Q: The target is a carrier domain-containing protein from Actinomycetes: MSDRAGRTGDALRETVRDLVARQLPDAVGTDLTPDLPLREAGLNSLGTVATLVAIENEFGLSLPDELMTPETFHSIRTLAAALASVVDAGRDVTGAARGEDAVA

The starting binder is a nanobody: EVQLLESGGGEVQPGGSLRLSCAASGFTLSMGEASWYRQAPGKQREWVSTIGLILRPEYAESVKGRFTISRDNAKNTLYLQMSSLRAEDTAVYYCAAEVIDVRTNKEYHYWGQGTLVTVKP

Structure prediction before any mutation:
Amino acid sequence: MSDRAGRTGDALRETVRDLVARQLPDAVGTDLTPDLPLREAGLNSLGTVATLVAIENEFGLSLPDELMTPETFHSIRTLAAALASVVDAGRDVTGAARGEDAVA
Amino acid sequence: EVQLLESGGGEVQPGGSLRLSCAASGFTLSMGEASWYRQAPGKQREWVSTIGLILRPEYAESVKGRFTISRDNAKNTLYLQMSSLRAEDTAVYYCAAEVIDVRTNKEYHYWGQGTLVTVKP
Repeated sequence: MSDRAGRTGDALRETVRDLVARQLPDAVGTDLTPDLPLREAGLNSLGTVATLVAIENEFGLSLPDELMTPETFHSIRTLAAALASVVDAGRDVTGAARGEDAVA
Repeated sequence: EVQLLESGGGEVQPGGSLRLSCAASGFTLSMGEASWYRQAPGKQREWVSTIGLILRPEYAESVKGRFTISRDNAKNTLYLQMSSLRAEDTAVYYCAAEVIDVRTNKEYHYWGQGTLVTVKP
């Protein structure tokens, strides 16, 4: 368990934003708001994999299979909420329940 | 050079099952998103299902619980297992795939030619 103070709240969201932005065109990355659908921001399938790898390396963790859903990767906010639940280990569902996905 | 070839369509009774296949060549299917679409006579093409690189599959509401999308990476092939088929599932089914040009980061979408599924009364 790494001692990383930036793993909750706004600091976590900002870290996630930076990691996601690395996978996007420069112009889009500078305007990446928390609720912007990442698909609309230009995050393609390869970008999604690269984002996952970057997140797992940054936080020293593996994202559980139940969180590998389109809902988790919908926006920075939903992705950060899912990560908060994993980092906290003892916290359940409080931030991870935002299932704003495209119509299936 | 890039090709998608659907197969497995045919005639089936209501309540029956079919498995559609889509063999990909010219690119690695598991390196992008792959989807099934369908077009019934006289109607617009509609999305059925998508499987991504690492995320769980998505389904149109009309097929949830009845259809399952899957991918066999060793065979570079996309599947659609259809069960509990109904007359309204009658359509030409198309597979579609995303190909990403890593030099330009442009996405290209390719379509197969389709396979006909007929659910007869």

Where do they meet?

A: The structures and outcomes here are computed rather than measured, so every binding effect is a prediction. Numbering is sequential along each chain, with no antibody scheme. The binder's CDR2 loop lies across a largely nonpolar target patch including V49, L52, M68, P70 and F73. CDR3 meets target N44, S45 and L46, and CDR1 reaches target R39.

Q: Binder G32 in CDR1 has no stable contact, while R56 in CDR2 touches target T69 and forms a backbone-to-backbone hydrogen bond with M68. What would you expect G32R with R56H to do to binding?

A: Probably weaken it, so the start remains the running best. The model finds no reliable placement, and neither substitution can be blamed separately.

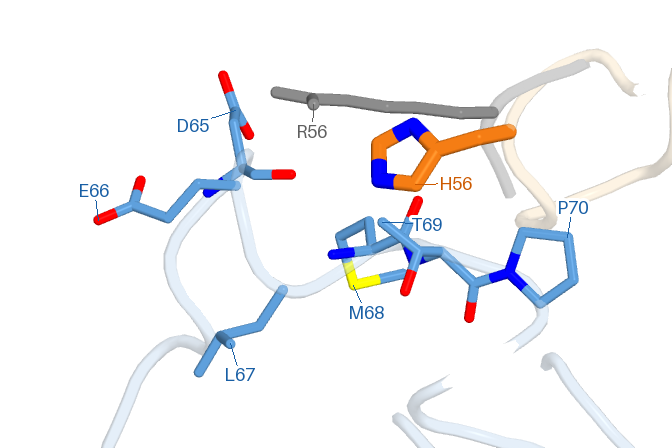
R56H overlaid on the earlier pose near target M68 and T69, with the old side chain gray, the new one orange and the target's residues blue. Only one of the repeated predictions is pictured each time, with dashes for its possible hydrogen bonds; the text counts only contacts that most of the models share.

Q: Binder V102 in CDR3 grazes target L46. Is the V102Y design a weaker or stronger partner?

A: Apparently neither, in the model, and it is not kept. The tyrosine finds no lasting contact, suggesting that this position contributes little.

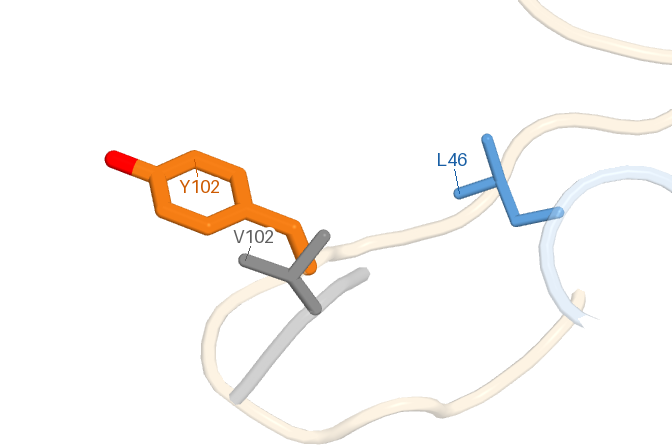
V102Y beside target L46.

Q: Binder E58 in CDR2 rests against target P70, and G32 has no regular partner. Does G32A with E58Q reduce binding?

A: No, predicted binding holds, and the running best stands. A32 makes no stable contact, Q58 still meets P70, and binder L55 gains target T48. Packing against that proline seems not to need a charge.

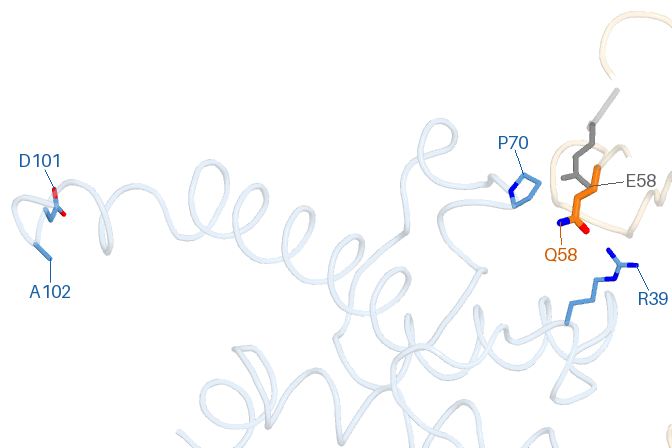
E58Q near target R39 and P70.

Q: Binder L53 in CDR2 contacts target S45 and V49. In the model, does L53I tighten or loosen the complex?

A: It tightens the complex and becomes the running best. I53 keeps both contacts and adds target L46, while binder I100 gains target S45. Branching closer to the backbone probably fits this surface better while preserving size and nonpolar character.

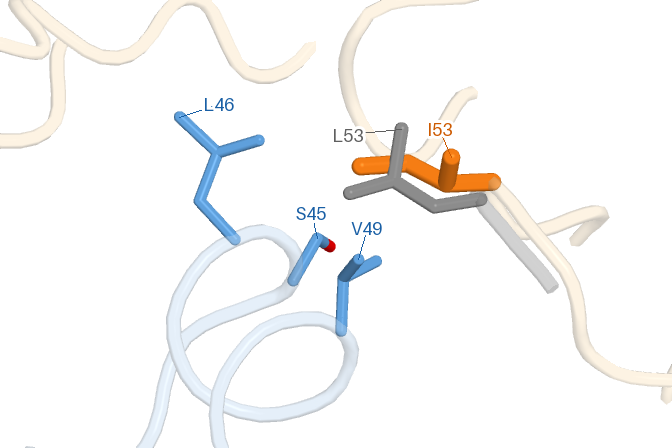
L53I with target S45, L46 and V49.

Q: Binder L55 in CDR2 sits among target M68, T69, P70 and F73. If L55V were the only difference from the running best, would binding remain the same?

A: No, it is predicted to decrease, so leucine stays. Both V55 and its binder neighbor I54 lose target M68. Valine is probably too short to fill the space.

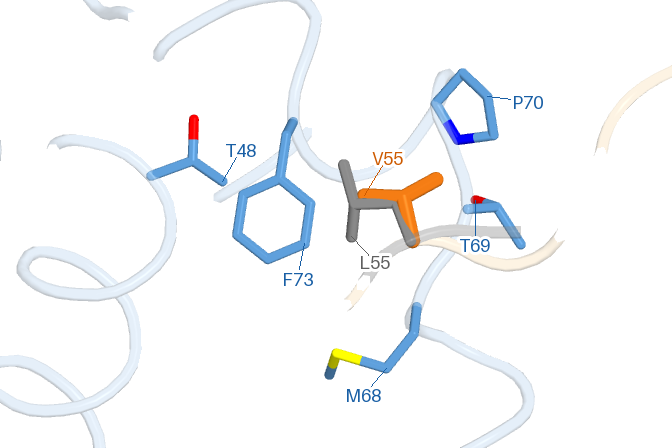
L55V with target M68, T69, P70 and F73.

Q: L55 occupies that patch, and binder N105 in CDR3 hydrogen-bonds to target N44. Is L55H with N105T likely to make the binder stickier?

A: No, the prediction is far less sticky, with no dependable pose. Polar histidine may suit the patch poorly, or threonine may miss the hydrogen bond.

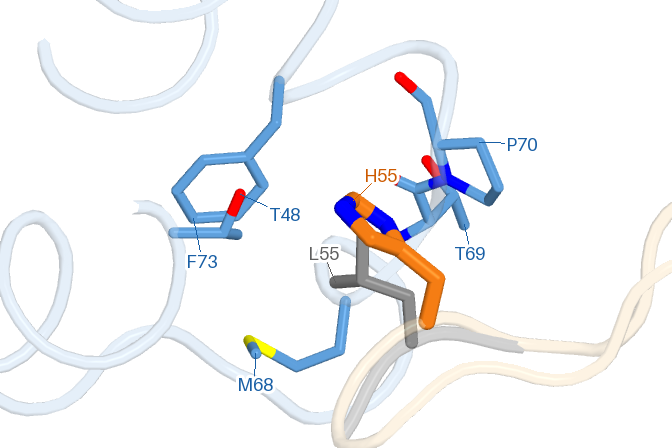
L55H overlaid on the earlier pose near target M68, P70 and F73.

Q: Binder E33 in CDR1 forms a salt bridge with target R39 and a backbone hydrogen bond to S45. I54 in CDR2 lies against target V49, L52 and M68. What would you expect from E33Y with I54V?

A: Much weaker predicted binding, and no convincing placement. Tyrosine removes the charge facing R39 and valine shrinks a nonpolar contact, so either could be responsible.

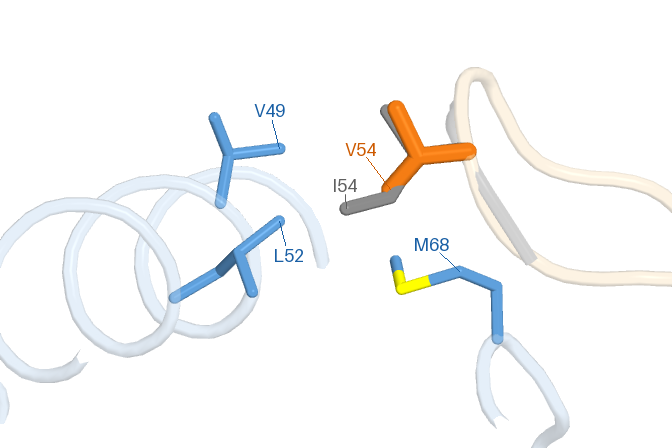
I54V overlaid on the earlier pose near target V49, L52 and M68.

Q: Binder L55 and E58 both touch target P70. Is the design with L55M and E58L a weaker or stronger partner?

A: Far weaker, it appears from the model, which leaves the pose unresolved. Flexible methionine may fit less snugly, or leucine at 58 may be a poor neighbor for target R39.

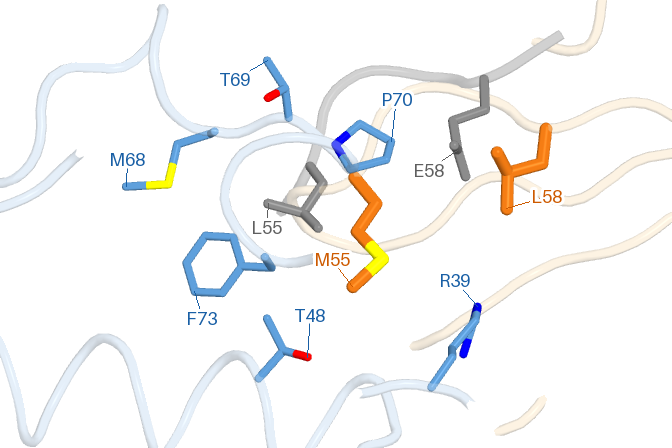
L55M and E58L near target R39, M68, P70 and F73.

Q: In the running best, binder G32 just brushes target S45. Does G32R alone reduce binding?

A: Yes, it sharply reduces predicted binding, and no trustworthy pose emerges. A long, charged side chain probably cannot be accommodated here.

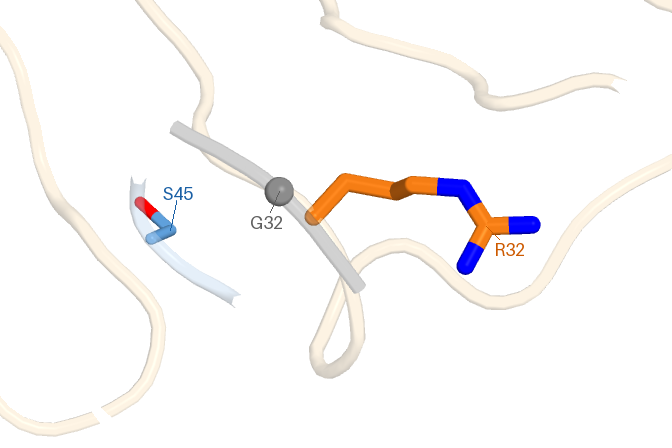
G32R beside target S45.

Q: Binder I54 meets target V49, L52 and M68, while I100 in CDR3 meets target N44, S45 and L46. Does I54W with I100W tighten or loosen the modelled complex?

A: It loosens it greatly, leaving the placement uncertain. One or both bulky rings may crowd surfaces that already fit closely.

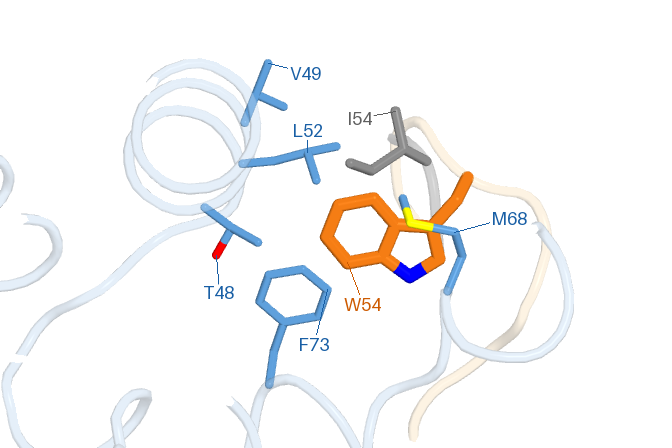
I54W near target V49, L52 and M68.

Q: Binder G32 lies at the edge of target S45. With G32P as the only substitution, would binding remain the same?

A: No, it is expected to fall steeply. There is no reliable pose to inspect, but proline may force a backbone shape that disturbs neighboring binder E33.

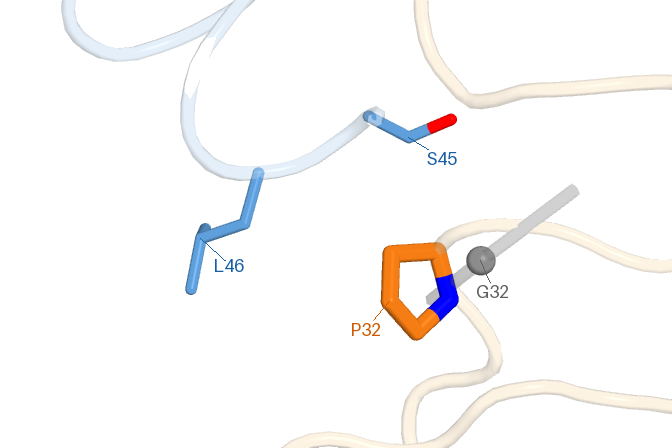
G32P near target S45 and L46.

Q: Binder L55 contacts the target patch around F73, and I100 covers target N44 through L46. Is L55F with I100P likely to make the binder stickier?

A: No, it is predicted to be much less sticky, without a settled pose. Phenylalanine could be too large, or proline could distort CDR3.

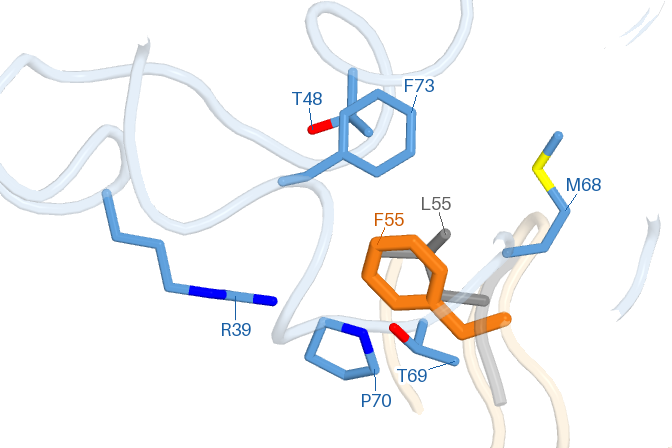
L55F near target M68, P70 and F73.

Q: Binder E33 pairs with target R39, and E107 in CDR3 touches and hydrogen-bonds to target N44. What would you expect E33Y with E107L to do to binding?

A: Probably weaken it greatly, and the model cannot place the binder with confidence. Both substitutions remove carboxylates with polar partners, a plausible cost that cannot be divided between them.

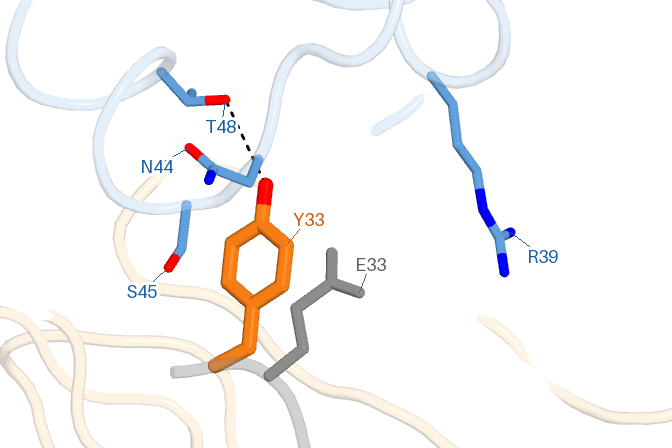
E33Y near target R39, N44 and S45.

Q: Binder E33 has that salt bridge, and I100 rests on target N44 through L46. Does E33N with I100L make a weaker or stronger partner?

A: A far weaker one in the prediction, with no clear pose. Neutral asparagine cannot form the salt bridge, although leucine's different branching may also matter.

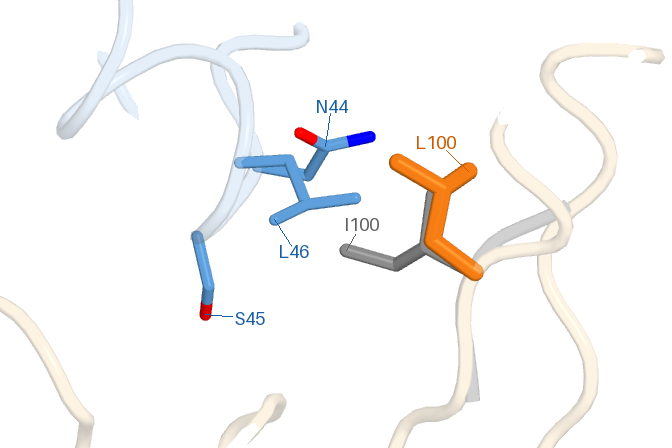
I100L overlaid on the earlier pose near target N44, S45 and L46.

Q: Binder G32 skims target S45, and R56 bonds through its backbone to target M68. Does G32T with R56D reduce binding?

A: Yes, predicted binding drops heavily, and the pose is unreliable. Aspartate could still make a backbone bond, but its charge may be repelled by nearby target D65 and E66.

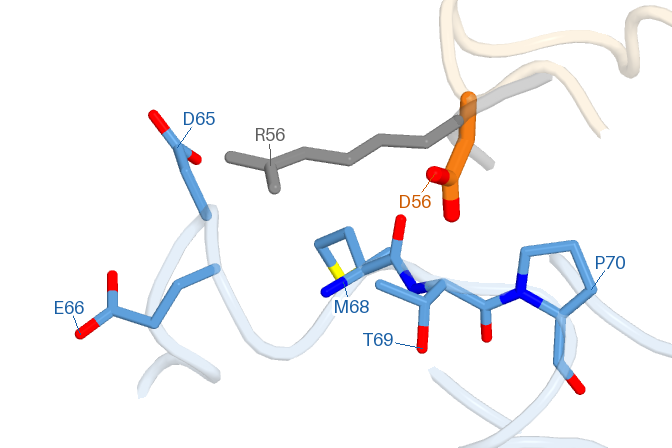
R56D overlaid on the earlier pose near target D65, E66 and M68.

Q: Does G32T alone, at that same binder position by target S45, tighten or loosen the modelled complex?

A: Neither, to any real extent, and it is not kept. T32 has no persistent contact, and binder I53 loses target L46. Since threonine is tolerated, R56D is the likely cause of the previous drop.

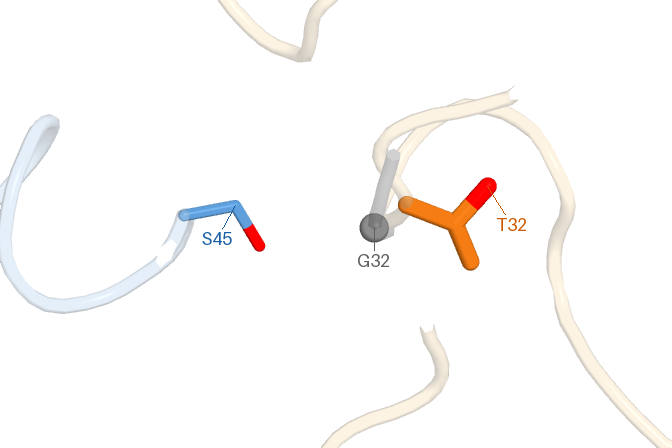
G32T beside target S45.

Q: Binder G52 in CDR2 has no stable contact, while I100 touches target N44, S45 and L46. If G52H and I100V were the only differences from the running best, would binding remain the same?

A: No, it is predicted to increase, and both join L53I in the running best. H52 reaches target P70, V100 keeps N44 and L46 but releases S45, and binder E33 now packs against S45. The histidine ring may add useful surface against the proline, though neither substitution can take sole credit.

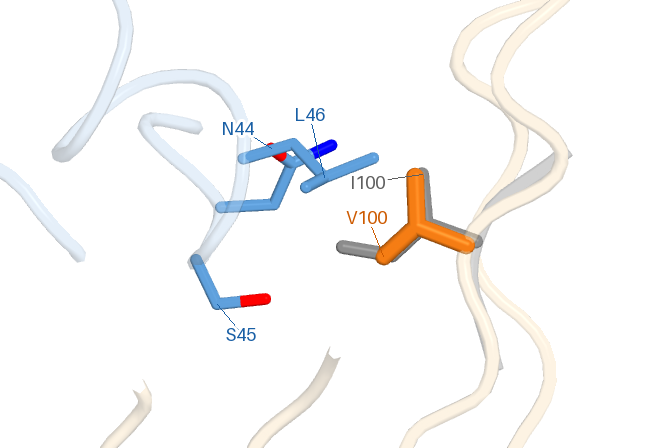
I100V with target N44, S45 and L46.

Q: Binder I54 still nestles against target V49, L52 and M68. Is I54P likely to make the binder stickier?

A: No, far less sticky in the model, which offers no credible pose. Proline probably sacrifices nonpolar reach while constraining the CDR2 backbone.

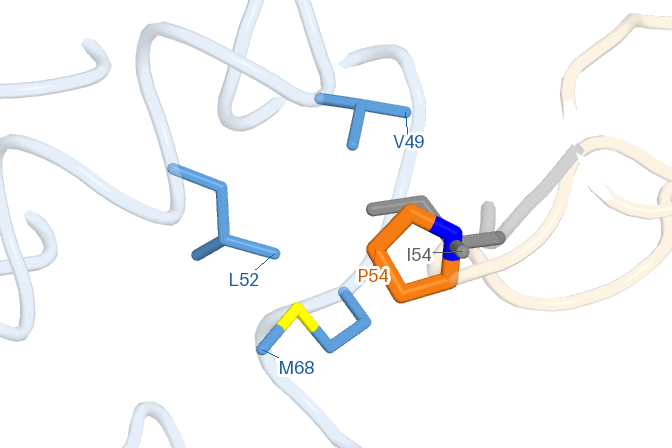
I54P near target V49, L52 and M68.

Q: Binder G32 lightly touches target S45, and V99 in CDR3 has no lasting contact. What would you expect G32A with V99I to do to binding?

A: Probably strengthen it, according to the model, and both are kept. Neither new side chain holds a target contact. Binder E98 gains a hydrogen bond to the backbone of target S45, while binder N105 loses a backbone hydrogen bond to target N44. The loops may settle differently, but the contacts do not clearly explain the gain.

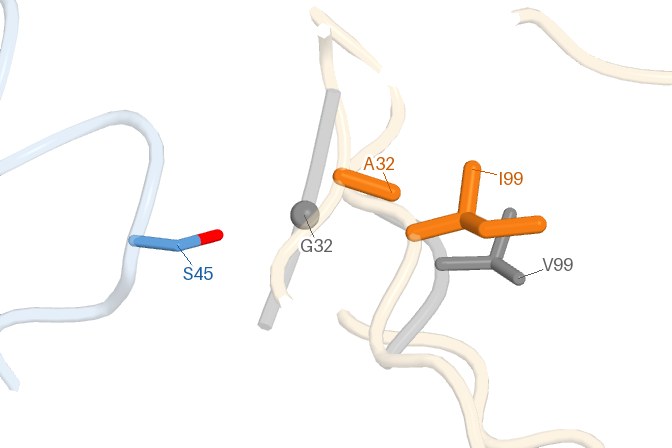
G32A and V99I with target S45.

Q: Which design is best overall?

A: The one carrying G32A, G52H, L53I, V99I and I100V, which is predicted to bind far better than the start: EVQLLESGGGEVQPGGSLRLSCAASGFTLSMAEASWYRQAPGKQREWVSTIHIILRPEYAESVKGRFTISRDNAKNTLYLQMSSLRAEDTAVYYCAAEIVDVRTNKEYHYWGQGTLVTVKP

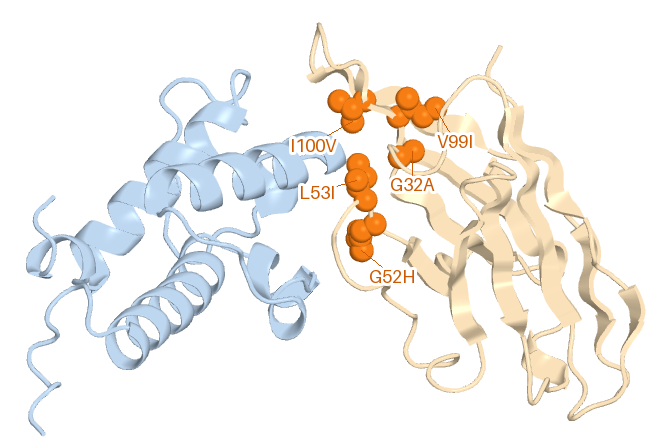
The final complex, with the target pale blue, the binder pale orange and side chains that differ from the start as orange spheres.

Q: What does this target want from a binder?

A: The predictions favor medium-sized nonpolar side chains in CDR2: I53 against target S45 and V49, I54 against V49, L52 and M68, and L55 among M68, T69, P70 and F73. Binder H52 adds packing on P70 and is favored together with V100, which covers target N44 and L46.

Around that core, they favor polar partners: acidic binder E33 for target R39, E98 for target S45, and N105 and E107 by target N44. Binder R56 supplies a backbone bond to target M68 and probably should not become acidic. Binder position 32 accepts glycine, alanine or threonine, 58 accepts glutamine, and 102 accepts tyrosine.

The predictions disfavor arginine or proline at binder position 32, proline at 54 and valine at 55. Replacing E33 or putting aromatic rings at 54, 55 or 100 also looks unfavorable, though that evidence comes only from paired substitutions.